# Nanobody mutations against a DUF4253 domain-containing protein

The target was a DUF4253 domain-containing protein from Bacteroidales: MLLQTIIDIAAKCGWSVTVSVIDIDCTAFDFRRRTRSGVPFCFCADMTGGNPATLLDEILSFIDAFQPSTFARQWCELSGAGDSLEARALAEMDDMRTEAWLLAVELSETIASPERRTPPWHIWN

The starting nanobody, numbered sequentially along its chain, was: QLQLVESGGGLVQAGGSMRLSCAASRNIDFYVTGWHRQAPGKQRELVAKIFRDRTEYADSVKGRFTISRDNTKNTVYLQMNSLKVEDTAVYYCAALDVSTLERYWGQGTQVTVSS

A model of the two together, with the target as the first chain:
């Protein structure tokens, strides 16, 4: 139920998912999609202790660490692409960050605890 | 702390149009913003939401409702056309911080569609 729910939500958001049970306490999720121009994009996030909040935290951590300019520049350097291809790659990588944010939002609506859905001042009191 | 204030609700005849506005107390660039509604005796449901150039609509309002956002005014709009009696509900503005996944709600505005 939980794993299939995650797969279904991700698919609705445009992501295919490969699930790997690493051990009794860790399930790895490989989220994959293509950019608008067809470039492969993927990231991995783990769920620890069967707790979906840990998965959400890892997705948010990936997004926080993700720098579209760094990825776009690396892609262009490896492919030998010119400056116009770098600008397009940057825009498409920023699109992927947006899609990853939307993935986290949609997952949180279904698998997050009630406390994550309350105003932040509840957290600080 | 994000505050959301709805305006624009009221009474309208079936087939008519109405525009709802939601003013945010701060910049909303990193919020998924939108509208939910709750009819008497029913659960609150998503009507429309917007983030950057992405929009989503409930099936029941597609083609009739349009969500938009003016970032210079920190305001989200819902244009409602071809209104039906079934659209009668309290409409709530909502915003979700994409970095924290925290959600904020407005106080709601009543929309009543008479036949």
């Amino acid at each position: 139920m939980l794993l299939q729910t995650i797969i279904d939500i991700a698919a609705k958001c445009g992501w295919s998912v490969t699930v790997s049970v690493i051990d009794i306490d860790c399930t790895a999720f490989d989220f994959r999609r293509r950019t608008r121009s067809g470039v492969p994009f993927c990231f991995c996030a783990d769920m620890t202790g069967g707790n979906p909040a840990t998965l959400l935290d890892e997705i948010l951590s990936f997004i926080d660490a993700f720098q579209p300019s760094t990825f776009a520049r690396q892609w262009c350097e490896l492919s030998g692409a010119g400056d116009s291809l770098e600008a397009r790659a940057l825009a498409e990588m920023d699109d992927m960050r947006t899609e990853a944010w939307l993935l986290a939002v949609e997952l949180s609506e279904t698998i997050a605890s009630p406390e994550r859905r309350t105003p932040p001042w509840h957290i600080w009191n | 702390q994000l505050q959301l204030v709805e305006s624009g609700g009221g009474l309208v005849q079936a087939g008519g149009s109405m525009r709802l506005s939601c003013a945010a107390s701060r910049n909303i660039d990193f919020y998924v913003t939108g509208w939910h509604r709750q009819a008497p005796g029913k659960q609150r449901e998503l009507v429309a939401k917007i983030f950057r150039d992405r929009t989503e609509y409930a099936d029941s309002v597609k083609g009739r409702f349009t969500i938009s956002r003016d970032n210079t005014k920190n305001t989200v709009y819902l244009q409602m056309n071809s209104l039906k009696v079934e659209d009668t509900a309290v409409y709530y503005c909502a915003a979700l911080d994409v970095s924290t996944l925290e959600r904020y709600w407005g106080q709601g505005t009543q929309v009543t569609v008479s036949s």

Every structure and binding outcome here was predicted by computer rather than measured.

## Leu96 to Lys

The model suggested that Leu96 to Lys left affinity higher than before. In the binder's CDR3, leucine had rested against target Val105. Lysine instead hydrogen-bonded to target Ser108 and formed a salt bridge with Glu109, so a polar side chain may have suited this stretch of helix better. This design became the running best.

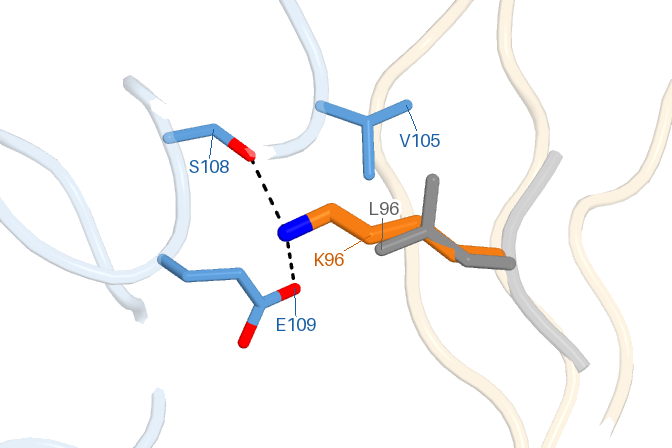
Leu96 to Lys near target Val105, Ser108 and Glu109, with the old side chain gray, the new one orange and target residues blue. Here and below, any dashes link polar atoms that lie close in one sampled model; the discussion ignores those that don't recur across predictions.

## Ser99 to Ile

With Ser99 to Ile in place, the binder was predicted to fall far short of the running best. The CDR3 serine had only grazed target Leu60, and the mutant could not be placed reliably. So faint a contact did not explain the loss.

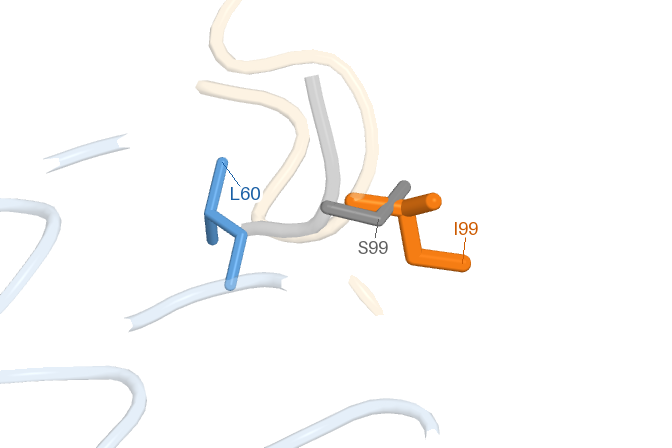
Ser99 to Ile, laid onto the earlier pose, beside target Leu60.

## Val98 to Ile

Honestly, the Val98 to Ile mutant looked like a big step backward in predicted binding. This CDR3 valine had nestled against target Trp101 and Val105, and isoleucine gave no dependable pose. Perhaps the fit left no room for another carbon.

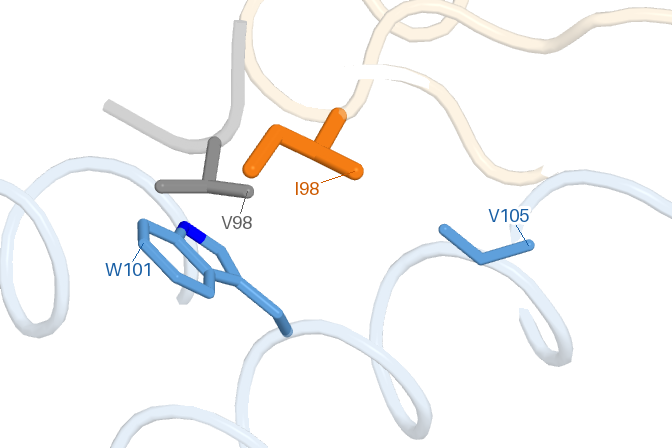
Val98 to Ile, with target Trp101 and Val105.

## Phe30 to Leu and Lys49 to Met

The computed verdict on Phe30 to Leu with Lys49 to Met was sharply reduced binding. Phe30 in CDR1 had leaned on target Trp101, while Lys49 in CDR2 had paired with target Glu106. Uncharged methionine could not keep that salt bridge, but with two mutations and no trustworthy pose, neither could be singled out.

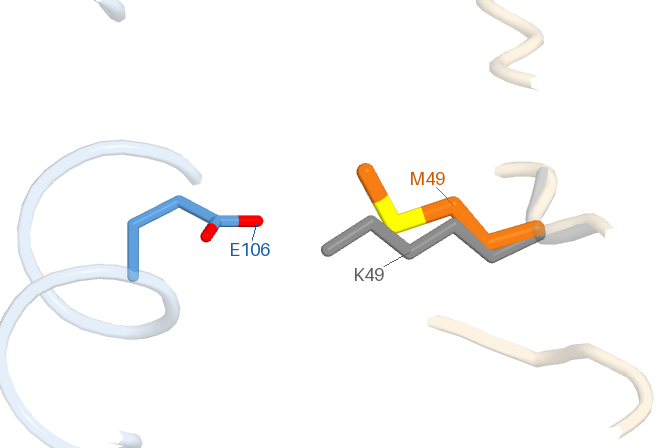
Lys49 to Met, laid onto the earlier pose, beside target Glu106.

## Val32 to Ile

The prediction for Val32 to Ile listed its effect on binding as strongly unfavorable. This CDR1 valine had sat against target Val105, and the mutant found no convincing placement. As at binder position 98, a slightly larger side chain may have crowded a snug contact.

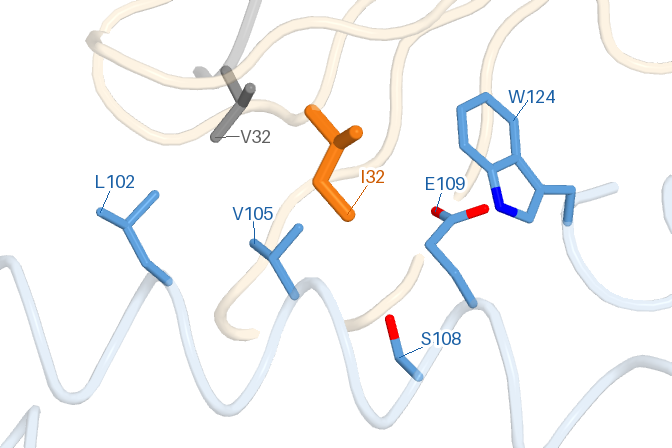
Val32 to Ile, with target Leu102, Val105, Ser108, Glu109 and Trp124.

## Phe30 to Leu and Ser99 to Arg

The variant combining Phe30 to Leu and Ser99 to Arg was expected to bind better, and both mutations were carried forward. Leucine kept the hydrophobic contact with target Trp101, while arginine, like serine, only brushed target Leu60. The contacts explained neither the gain nor which mutation supplied it. Leucine's acceptance here cast suspicion on the earlier Lys49 to Met, although that design had also lacked the arginine.

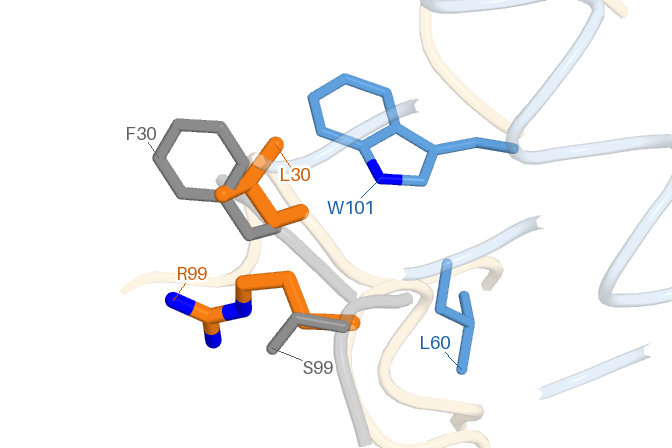
Phe30 to Leu and Ser99 to Arg, with target Trp101 and Leu60.

## Thr55 to Ile

The model suggested that Thr55 to Ile left affinity about where it was. Neither side chain at this CDR2 position held a lasting contact with the target. A salt bridge between binder Glu56 and target Lys12 disappeared, apparently at little cost. The running best kept its threonine.

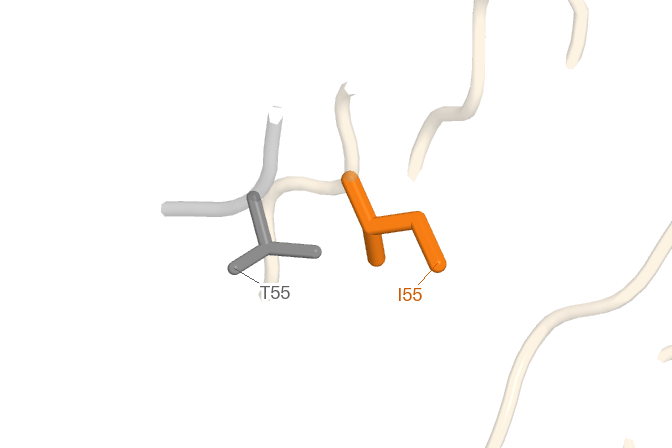
Thr55 to Ile, with no target residue close enough to be drawn.

## Arg54 to Tyr

With Arg54 to Tyr in place, the modelled binder appeared to underperform the running best. This CDR2 arginine had formed salt bridges with target Asp95 and Glu99 and lain against Thr98 and Leu102. Tyrosine kept only the Leu102 contact, and the bridges from binder Asp53 to target Arg36 and binder Glu56 to target Lys12 also went. The acidic patch seemed to favor a positive partner, even with target Arg36 nearby.

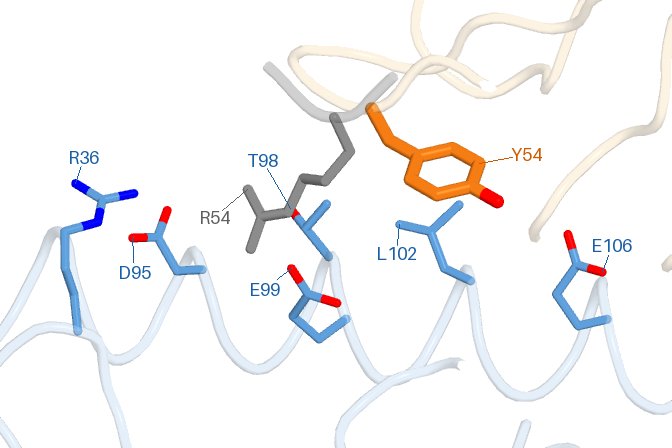
Arg54 to Tyr, with target Arg36, Asp95, Thr98, Glu99 and Leu102.

## Arg52 to Leu and Asp53 to Glu

Frankly, Arg52 to Leu with Asp53 to Glu looked like a major setback in the prediction. In CDR2, Arg52 had made a salt bridge to target Asp94 and a hydrogen bond to Thr98, and Asp53 had paired with target Arg36. Leucine merely rested on Thr98, and the longer glutamate found no steady partner. The pose shifted, and binder Arg54 lost its contact with Thr98. Either mutation, or both, could have been responsible.

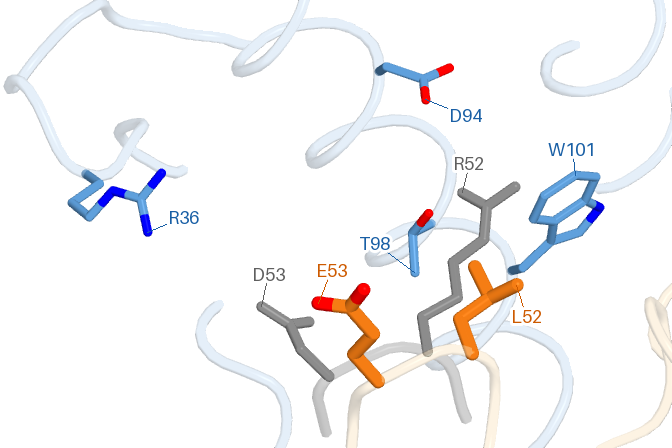
Arg52 to Leu and Asp53 to Glu, with target Arg36, Asp94, Thr98 and Trp101.

## Phe51 to Tyr and Glu102 to Arg

The verdict on Phe51 to Tyr with Glu102 to Arg was much weaker predicted binding. Phe51 in CDR2 had covered target Thr98, Trp101 and Leu102, whereas Glu102 in CDR3 had no stable contact. No reliable pose emerged. Burying a hydroxyl on that largely hydrophobic patch may have been costly, but the charge reversal could also have mattered.

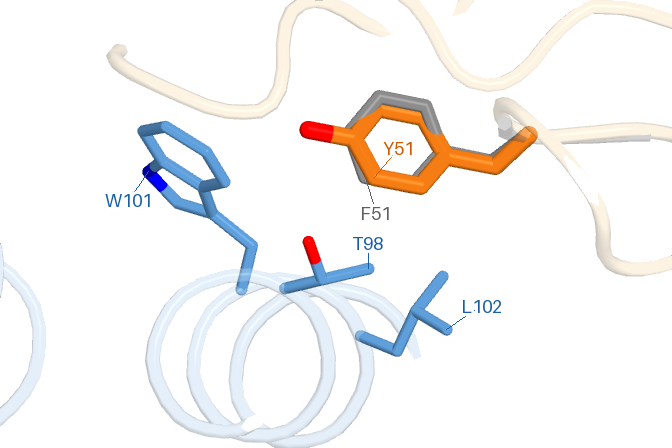
Phe51 to Tyr, laid onto the earlier pose, with target Thr98, Trp101 and Leu102.

## Glu56 to Lys

For Glu56 to Lys, the computed effect on binding was very unfavorable. The CDR2 glutamate had paired with target Lys12 while sitting near the like-charged Glu106. Lysine instead paired with target Glu58, in a different pose. Since the Lys12 bridge had been lost harmlessly before, the new positive charge seemed the likelier cause.

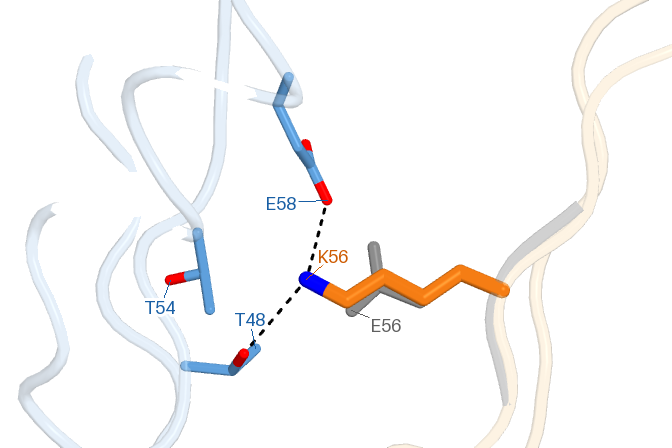
Glu56 to Lys, with the old binder laid onto the new pose, near target Thr48, Thr54 and Glu58.

## Phe51 to Ile and Arg99 to Ser

The variant with Phe51 to Ile and Arg99 to Ser was expected to bind far worse. It gave up the aromatic ring against target Thr98, Trp101 and Leu102, restored serine near target Leu60, and had no credible pose. The ring was a natural suspect, but serine had fared well only alongside binder Phe30, so the reversion could not be cleared.

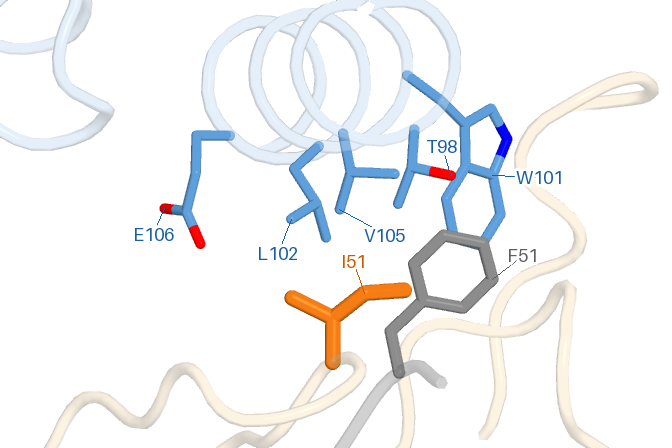
Phe51 to Ile, with target Thr98, Trp101, Leu102, Val105 and Glu106.

## Arg52 to Lys

The model suggested that Arg52 to Lys left affinity essentially unchanged. Lysine stayed against target Thr98 but lost the hydrogen bond and the bridge to target Asp94, and binder Asp53 parted from target Arg36. Those links were apparently dispensable, or were offset by less repulsion from target Arg97. Arginine stayed in the running best.

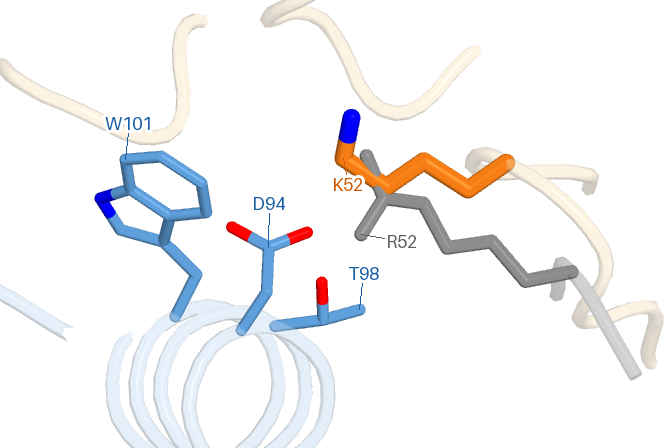
Arg52 to Lys, with target Asp94, Thr98 and Trp101.

## Glu102 to Tyr

With Glu102 to Tyr in place, the binder was predicted to trail the running best badly. The CDR3 glutamate had lacked a regular partner, and tyrosine only skimmed target Arg117 as the pose shifted. These contacts left the large drop unexplained.

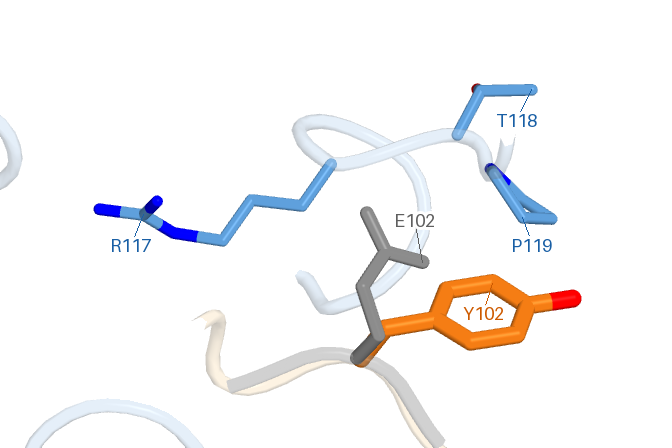
Glu102 to Tyr, with target Arg117, Thr118 and Pro119.

## Glu102 to Asp

Honestly, the Glu102 to Asp mutant looked like a wash in the model, and it was not kept. Aspartate also made no lasting contact, the pose shifted, and binder Glu56 lost target Lys12. Set beside tyrosine and arginine, this hinted that negative charge mattered here, perhaps through longer-range attraction to the target's Arg117 loop.

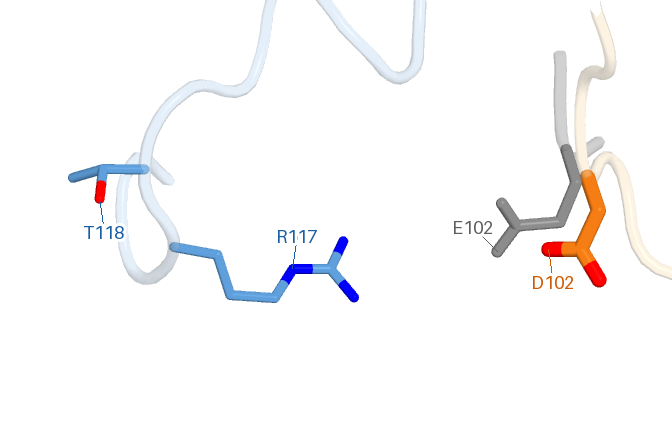
Glu102 to Asp, with target Arg117 and Thr118.

## Lys96 to Thr

The computed verdict on Lys96 to Thr was improved binding, and the mutation was kept. Threonine gave up lysine's links to target Ser108 and Glu109 and settled against Val105. Binder Lys49 gained a salt bridge to target Glu109, binder Arg103 lay against that same glutamate, and binder Arg54 hydrogen-bonded to the backbone of target Asp95. Small and partly polar, threonine may have offered leucine's packing while leaving Glu109 to its neighbors.

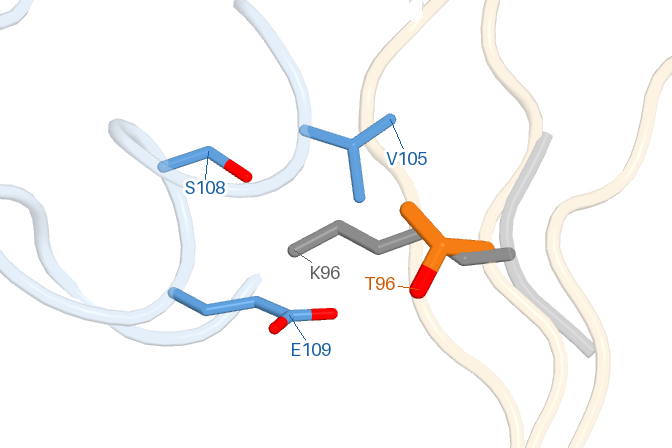
Lys96 to Thr, with target Val105, Ser108 and Glu109.

## Phe30 to Leu, Leu96 to Thr and Ser99 to Arg together

The best design overall carried these three mutations and was predicted to bind far better than the start, with a confidently modelled interface.

Its sequence was: QLQLVESGGGLVQAGGSMRLSCAASRNIDLYVTGWHRQAPGKQRELVAKIFRDRTEYADSVKGRFTISRDNTKNTVYLQMNSLKVEDTAVYYCAATDVRTLERYWGQGTQVTVSS

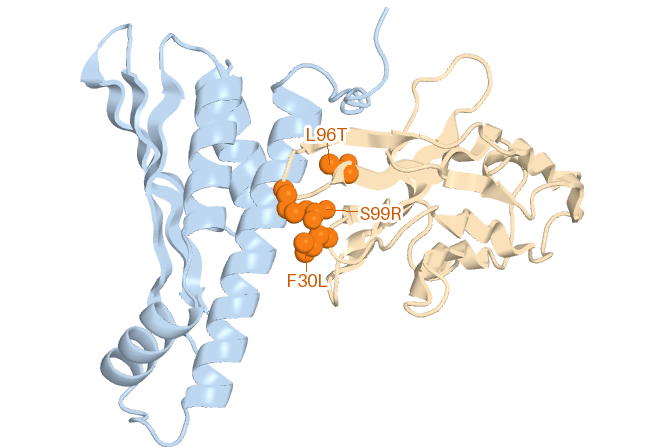
The whole final complex, with the target pale blue, the binder pale orange and the side chains that differ from the start as orange spheres.

The predictions favored a hydrophobic core on the target helix bearing Trp101, Leu102 and Val105. The binder supplied it with Leu30, aromatic Phe51 and compact Val32 and Val98, while its Leu101, never varied, also reached target Leu56 and Leu60. At binder position 96, small, polar threonine did best.

Around that core, the predictions favored complementary charges. Binder Arg54 met target Asp95 and Glu99, binder Lys49 met Glu106 and Glu109, and binder Arg103 shared Glu109. On the binder, position 52 accepted arginine or lysine, position 102 accepted either acid, and Asp53 and Glu56 faced basic target residues.

The binder changes to avoid, by these predictions, were isoleucine at 32, 98 or 99, tyrosine at 54 or 102, and lysine at 56. Replacing Lys49, Phe51 or Asp53, or putting leucine at 52, also looked risky, though each was tried only alongside another mutation.